The target is an NlpC/P60 domain endopeptidase from an uncultured Caudovirales phage.

Target sequence: MEVSEIPAWCEAFIGLPYEPGGKTRDGLDCWGLFNLVWSEQFGRPLPDYDGIMWRKGASPAEVSAGASTYCSRFAIIPDGEERVGDAIMFRMRGHPFHVAMVIAPGWMLHVEEKTDSCVARYRSIHWETRIVNFYRYE

The site combines the target's N-terminal segment, strands bearing W107 and C118 to R121, and the loop from R123 to H126. A 76-residue minibinder meets it with helices 3 and 4.

Starting binder: MKKEELLKILDEFEKYYPGDAIKKLKKRVEEGKVEVSREELIEIEKAMFRALSRAFKRKGPKALFELQVDFSPYVR

Here is the predicted structure of the unmutated complex.
């Protein structure tokens, strides 16, 4: 599919504010956004999501350990076989830490600390070398 | 990508997301000096994705297709 096939529903999830541990439109962290899309757009909220990805004072290593444990529920998808809805795990500061959602080949939806949610390319200078895995919630 | 095509796209980015990163890049392109550090390119990409996100909310997903830029020829 060409890049112009990015789903129009993504519009509803752009510009949402970041909040550590957030899971609502008033404030989201990276996993909160991923869960919100699955809940509202795909009708399948993530199981046992509430509170397991982020906690106040957690180190990057602690956050990544929690995320890695949670990702054991997902299928690992080979690079290049990802599809809309799949998670992208990125390494930050040496740890698998940040998650985004694939919304089209080469495009992701995500939210970062101190910014609103946005679309971006995961095959970009900043992001491509940080990709750890693609995961699919089946 | 031709210089004039790149400058048109950069004008659109600045329209959607005004800021120094795109403005400085436009000046370099106009001067024929489009070598940027990796750190500078990351800042430019951040600004571009913000602009694209705003364009997407206003025009829908086709905006992301229409505003593509390949910086690989300019990275050292």
């Amino acid at each position: 599919m060409e890049v112009s096939e990015i789903p129009a529903w993504c519009e509803a999830f752009i510009g949402l504010p970041y909040e550590p541990g957030g899971k609502t439109r008033d404030g989201l962290d990276c996993w909160g956004l991923f869960n919100l899309v699955w809940s509202e757009q795909f009708g399948r909220p993530l199981p046992d999501y509430d509170g397991i990805m982020w906690r106040k004072g957690a180190s990057p290593a602690e956050v990544s350990a929690g995320a890695s444990t949670y990702c054991s529920r997902f299928a690992i998808i080979p690079d290049g076989e990802e599809r809309v809805g799949d998670a992208i795990m990125f390494r930050m500061r040496g740890h698998p830490f940040h998650v985004a959602m694939v919304i089209a080949p080469g495009w992701m939806l995500h939210v970062e600390e101190k910014t609103d949610s946005c679309v971006a390319r995961y095959r970009s200078i900043h992001w491509e070398t940080r990709i750890v895995n693609f995961y699919r919630y089946e | 990508m031709k210089k004039e095509e790149l400058l048109k796209i950069l004008d659109e980015f600045e329209k959607y997301y005004p800021g120094d990163a795109i403005k400085k890049l436009k000046k370099r392109v106009e001067e024929g000096k489009v070598e940027v550090s990796r750190e500078e390119l990351i800042e430019i990409e951040k600004a571009m994705f913000r602009a694209l996100s705003r364009a997407f909310k206003r025009k829908g997903p086709k905006a992301l297709f229409e505003l593509q830029v390949d910086f690989s020829p300019y990275v050292r």

Every structure and outcome here is a computed prediction, with nothing measured in a laboratory. Each trial alters the parent, the best design so far, which stays in place unless a variant beats it. Replaced residues are the binder's, and the residues they contact are the target's.

## Trial 1: E66D

E66, in helix 4, has no lasting target contact. Is E66D likely to make the binder stickier?

Result: No, likely unchanged. D66 is equally uninvolved, and shortening an acid here seems to matter little.

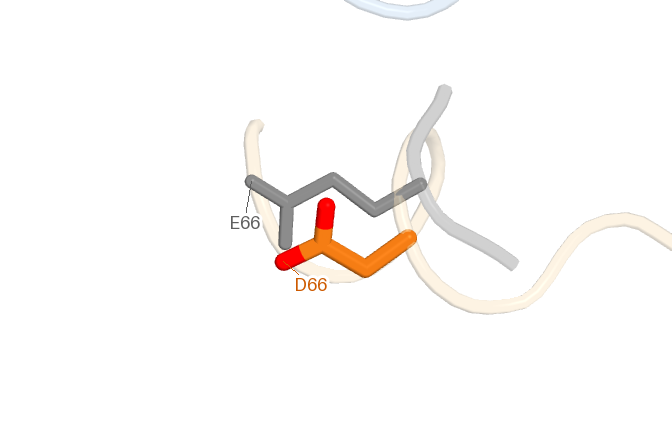
E66D, with no target residue near enough to draw; close-ups show old side chains gray, new ones orange and target residues blue. Throughout, dashed lines are the polar contacts of just the one model drawn; the text follows the consensus of the predictions, so the two can differ.

## Trial 2: E45T

E45, in helix 3, hydrogen bonds to the I125 backbone. What verdict describes the predicted binding consequence of E45T?

Result: Decline, and a large one. No reliable binding arrangement emerges. Threonine is probably too short to reach that backbone.

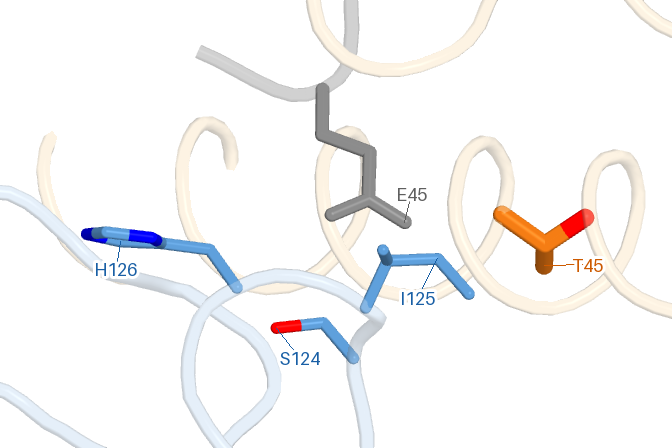
E45T, laid onto the parent's pose, beside target S124, I125 and H126.

## Trial 3: S72R

S72 sits in the loop after helix 4, without stable contacts. Suppose S72R is introduced: what happens to binding?

Result: It likely improves. R72 hydrogen bonds to the R123 backbone and forms a salt bridge with E128, apparently supplying reach and charge that serine lacks. This variant becomes the parent.

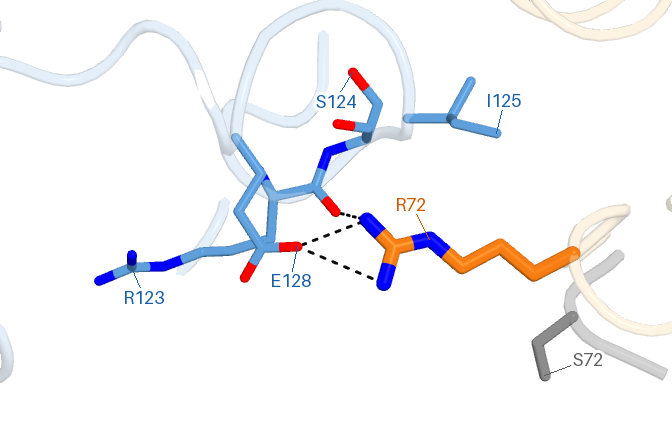
S72R with target R123, S124, I125 and E128.

## Trial 4: F49H

F49, in helix 3, rests against W107, A120, R121 and S124. Is F49H likely to strengthen binding?

Result: No, likely much weaker. H49 touches A120 and R121 and bonds to the R121 backbone, while binder R72 loses its hydrogen bond. In this parent, the new bond may not repay the lost contacts.

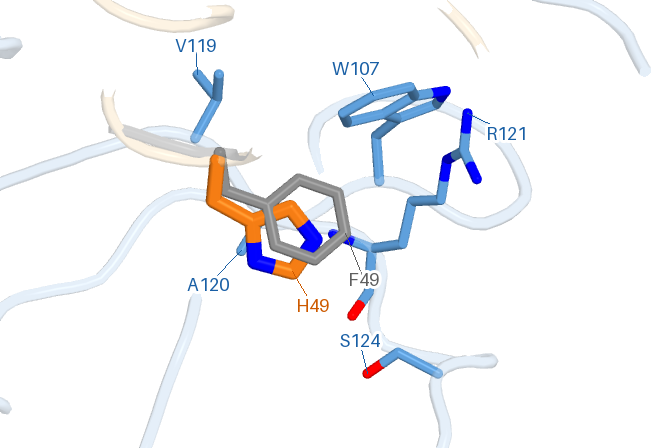
F49H with target W107, V119, A120, R121 and S124.

## Trial 5: R50K, F65M, V75M

R50 in helix 3 hydrogen bonds to T115, F65 in helix 4 leans on V3, and loop residue V75 grazes I125. What is predicted for R50K, F65M and V75M together?

Result: Decline, a steep one. None of the new residues holds a contact, the binder shifts, and its L64 leaves I6, W107 and V119. No single replacement can be blamed.

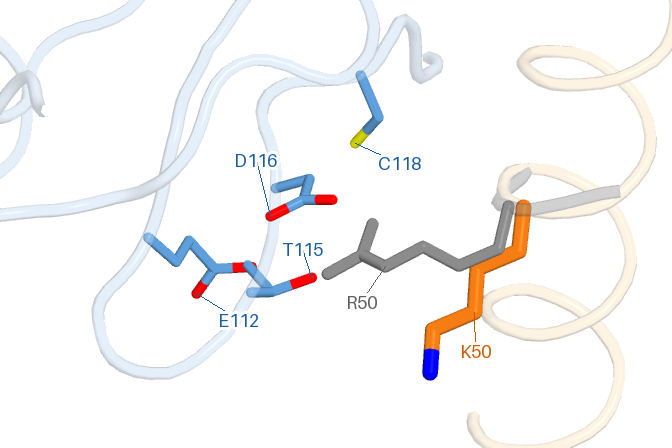
R50K with target E112, T115, D116 and C118.

## Trial 6: E45A

The parent's E45 lies against I125 and bonds to its backbone. Suppose E45A is introduced: how does binding respond?

Result: It probably weakens greatly, and the model cannot place the binder with confidence. Alanine suits helices, so the likelier problem, as with threonine, is losing glutamate's long polar reach.

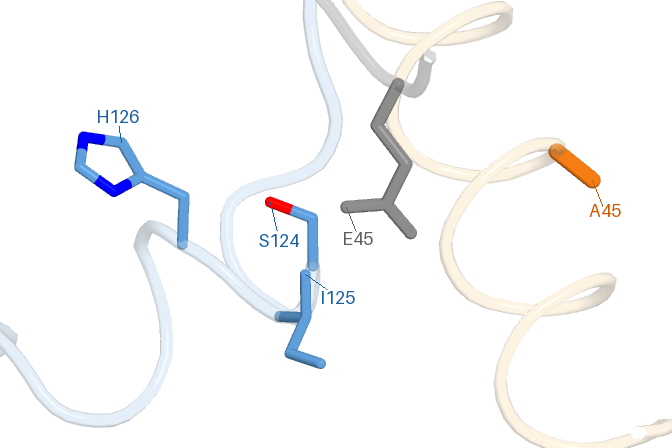
E45A, laid onto the parent's pose, beside target S124, I125 and H126.

## Trial 7: R38S, K57R, R72L

In helix 3, R38 bonds to the I125 backbone, while K57 bonds to the E11 and I14 backbones and pairs with E11's charge. R72 holds R123 and E128. Are R38S, K57R and R72L together likely to make the binder stickier?

Result: No, likely far less sticky, with no dependable docking. Several polar anchors change at once, so their shares cannot be separated.

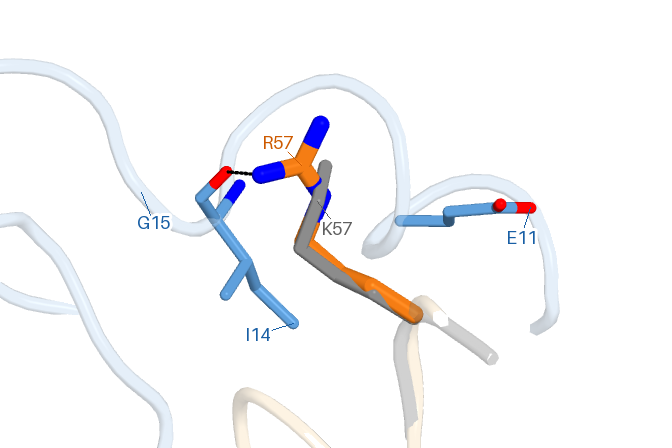
K57R with target E11, I14 and G15.

## Trial 8: F49W

F49 covers W107, A120, R121 and S124. Which word sums up the predicted effect of F49W on binding?

Result: Decline. W49 keeps all but W107, and binder Q68 also loses W107. The larger ring may unsettle this patch, despite added contacts elsewhere.

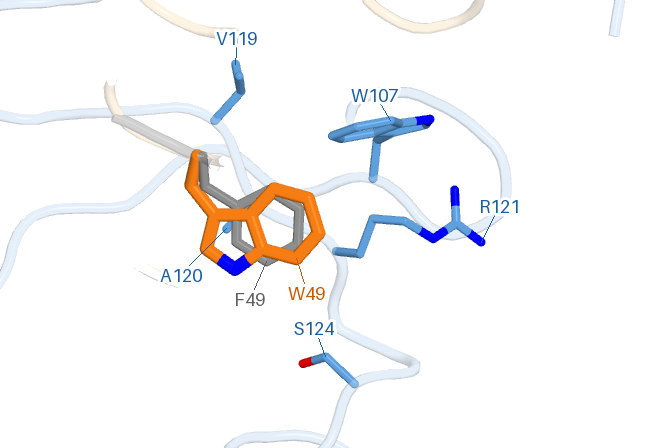
F49W with target W107, V119, A120, R121 and S124.

## Trial 9: L25F, V36L, E66D

L25 in helix 2, V36 in a loop and E66 all lack persistent target contacts. Suppose L25F, V36L and E66D are introduced: what happens to binding?

Result: It likely improves, and all three are carried forward. The new residues remain off the interface, yet binder I42 gains I125, and E45 gains S124 and a bond to the H126 backbone, while R72 loses its hydrogen bond. Larger hydrophobic side chains might adjust the binder's own packing. E66D alone was neutral earlier, but the credit here cannot be divided.

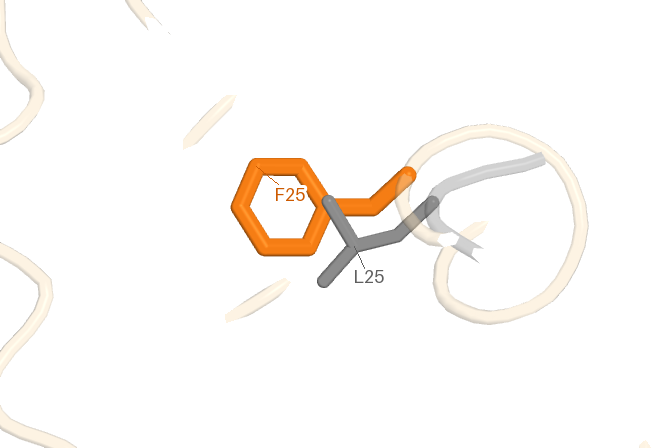
L25F, with no target residue near enough to draw.

## Trial 10: L64F

L64, in helix 4, nestles against I6, W107 and V119. Is L64F likely to tighten binding?

Result: No, likely looser. F64 keeps those partners, but binder E45 loses S124 and I125. The extra bulk may nudge the binder off that loop, a cost that new salt bridges to E112 and D116 do not offset.

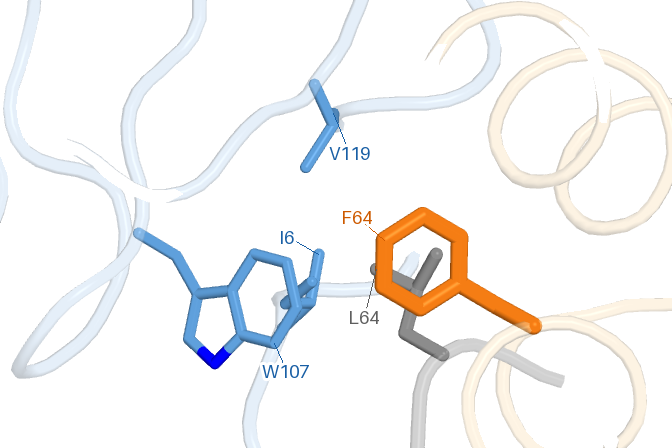
L64F with target I6, W107 and V119.

## Trial 11: F49H

In the current parent, F49 touches A120, R121 and S124. What binding consequence is predicted for F49H?

Result: Improvement, and H49 is kept. It touches A120 and bonds to the R121 backbone, with no losses elsewhere. The same replacement did badly in trial 4, before L25F, V36L and E66D. Here there is no W107 contact or R72 hydrogen bond to lose, which may tip the balance.

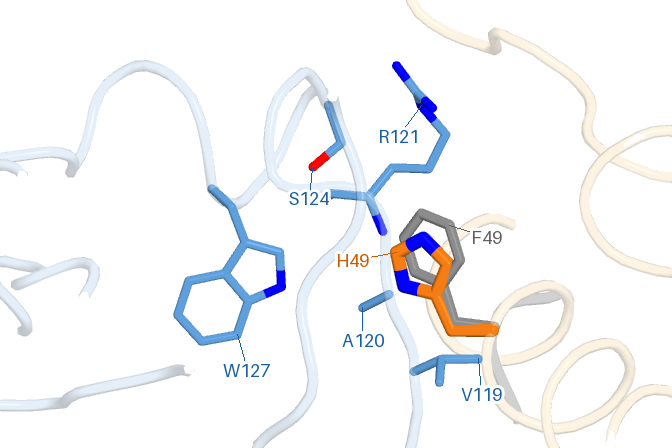
F49H with target V119, A120, R121, S124 and W127.

## Trial 12: F65N

F65 lies against M1 and V3. Suppose F65N is introduced: what becomes of binding?

Result: It probably weakens sharply. N65 keeps V3 and bonds to the S4 backbone but loses M1, and binder K62, L64 and R72 also shed contacts. A small amide seems a poor substitute for a ring on this hydrophobic patch.

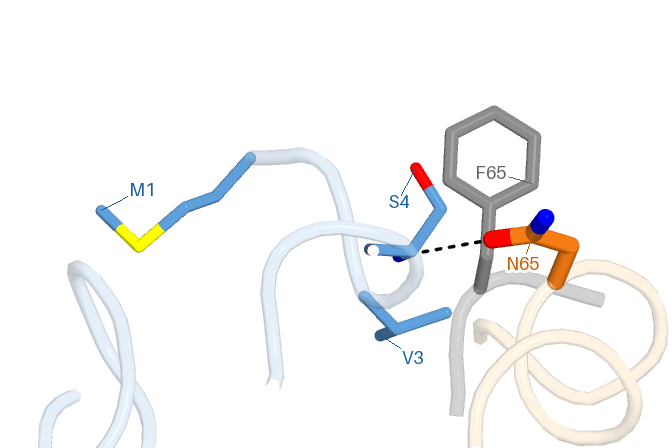
F65N with target M1, V3 and S4.

## Trial 13: L41G, I42R, R50D

In helix 3, L41 contacts I125, I42 contacts I125 and H126, and R50 contacts T115. Are L41G, I42R and R50D likely to make the binder stickier?

Result: No, likely far less sticky. G41 only brushes I125, R42 keeps H126 but approaches the positive R130, and D50 loses T115. Lost packing, charge repulsion and glycine's helix-loosening tendency could all contribute.

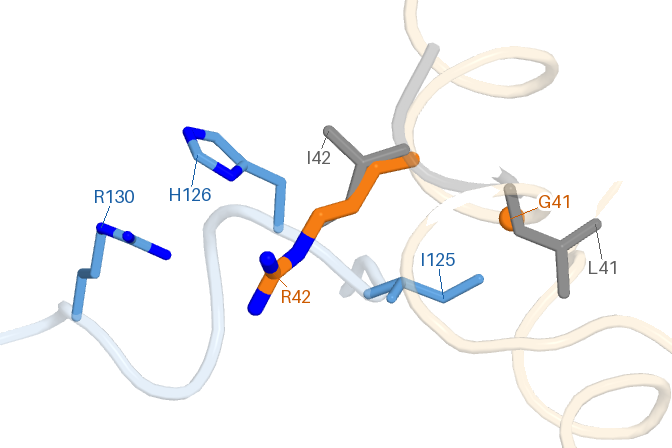
I42R and L41G with target I125, H126 and R130.

## Trial 14: R72S

R72 now lies along R123, S124 and I125 and pairs with E128. What verdict fits the predicted binding effect of R72S?

Result: Decline. S72 makes no lasting contact, and binder Q68 loses W107 and R121. This mirrors trial 3, supporting the value of a long, positive side chain here.

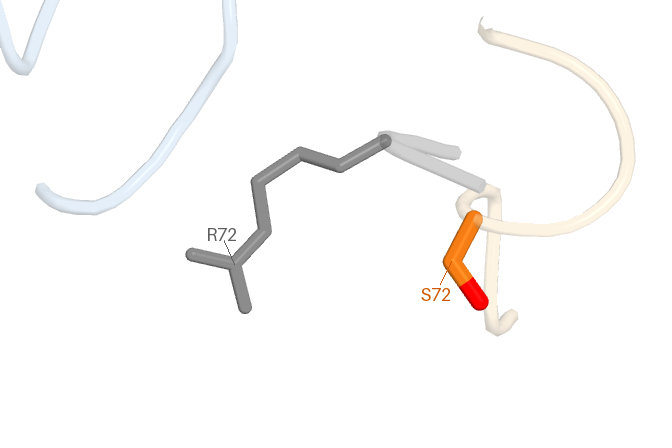
R72S, with the parent laid onto the new pose and no target residue near enough to draw.

## Trial 15: I42N, F56Y, Q68W

I42 touches I125 and H126, and F56 in helix 3 sits among I6, C10, E11 and I14. Loop residue Q68 touches W107 and bonds to R121. Suppose I42N, F56Y and Q68W are introduced: how does binding fare?

Result: It probably weakens greatly. N42 bonds to H126 but loses I125, Y56 adds a bond to the P7 backbone, and W68 touches W107 and R121 without a hydrogen bond. The new bonds apparently fail to compensate, though no replacement is isolated.

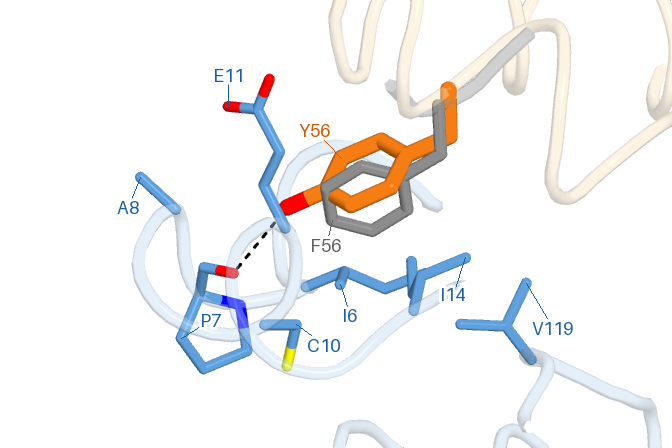
F56Y with target I6, P7, A8, C10, E11, I14 and V119.

## Trial 16: H49F, L52I, R72S

H49 bonds to the R121 backbone, L52 in helix 3 touches W107, and R72 pairs with E128. Are H49F, L52I and R72S likely to strengthen binding?

Result: No, likely much weaker. F49 lies on A120, R121 and S124 without the bond, I52 keeps W107, and S72 disengages. Undoing two earlier gains plausibly explains much of this, leaving the role of L52I unknown.

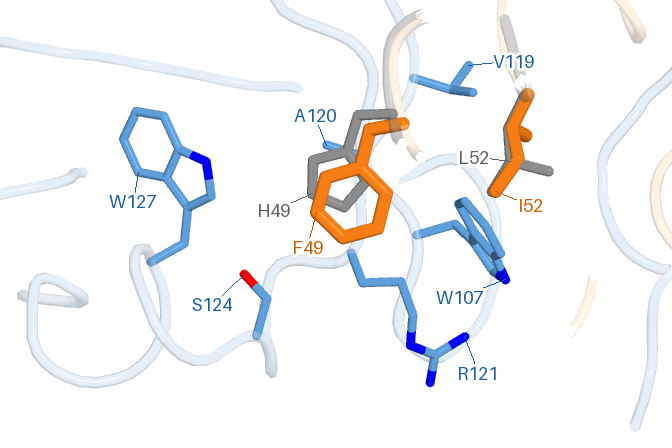
H49F and L52I with target W107, V119, A120, R121, S124 and W127.

## Trial 17: S53A

S53, in helix 3, touches C118 and hydrogen bonds to the V119 backbone. What does S53A do to predicted binding?

Result: Decline, a severe one, leaving no trustworthy placement. Alanine lacks only the hydroxyl, suggesting that this bond to the strand is a key anchor.

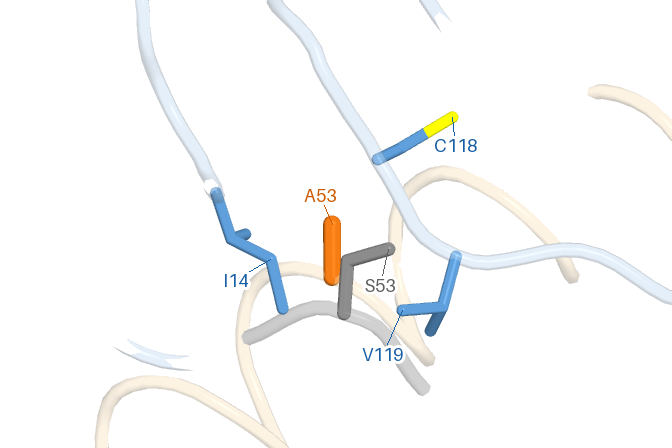
S53A with target I14, C118 and V119.

## Trial 18: Q68I

Q68 rests on W107 and hydrogen bonds to R121. Suppose Q68I is introduced: what happens to binding?

Result: It probably weakens. I68 touches V3 and W107 but cannot make that bond, and binder P61, K62 and L64 lose N-terminal contacts. A flexible polar side chain seems to fit better.

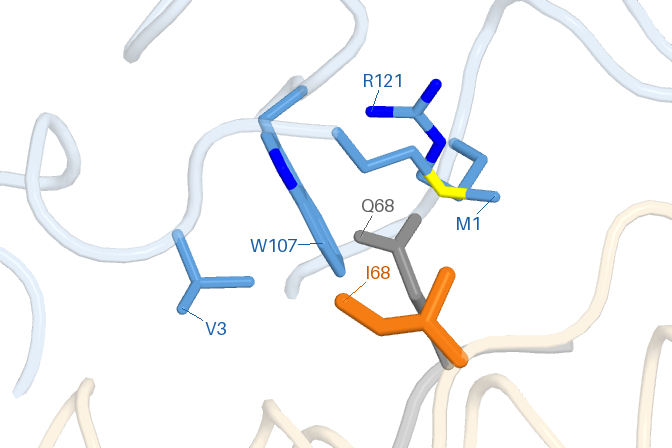
Q68I with target M1, V3, W107 and R121.

## What this target wants

The best design comes from trial 11 and carries L25F, V36L, F49H, E66D and S72R. It is predicted to bind far better than the start, with a confidently modelled interface.

Final binder: MKKEELLKILDEFEKYYPGDAIKKFKKRVEEGKVELSREELIEIEKAMHRALSRAFKRKGPKALFDLQVDFRPYVR

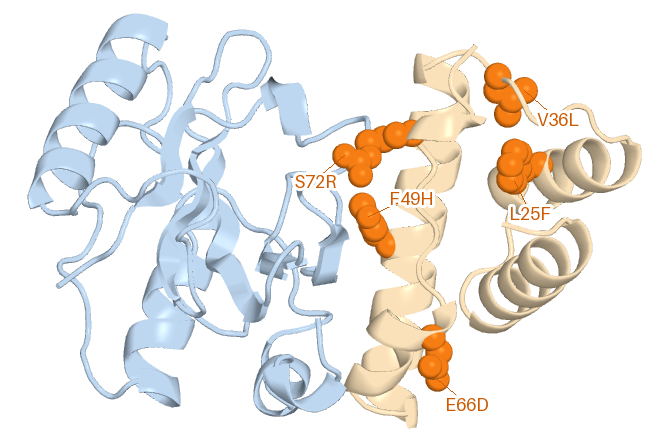
The final complex, target pale blue and binder pale orange, with side chains that differ from the start as orange spheres.

The predictions favor a binder that grips exposed target backbone with polar side chains of suitable length: glutamate at 45 for I125 and H126, and serine at 53 for V119. Histidine at 49, bonding to R121, is favored only in the parent carrying L25F, V36L and E66D. Arginine at 72 reaches target E128, and glutamine at 68 reaches target R121.

They also favor fitted hydrophobic contacts, with leucine at 64 against I6, W107 and V119, and phenylalanine at 65 against M1 and V3. Binder R38, L41, I42, R50, L52, F56 and K57 also line the interface, but are changed only in groups, so their individual requirements are less certain.

The predictions disfavor shortening 45 or 72, removing the hydroxyl at 53, tryptophan at 49, phenylalanine at 64, asparagine at 65 and isoleucine at 68. A new hydrogen bond or salt bridge is no guarantee of better predicted binding when contacts slip elsewhere.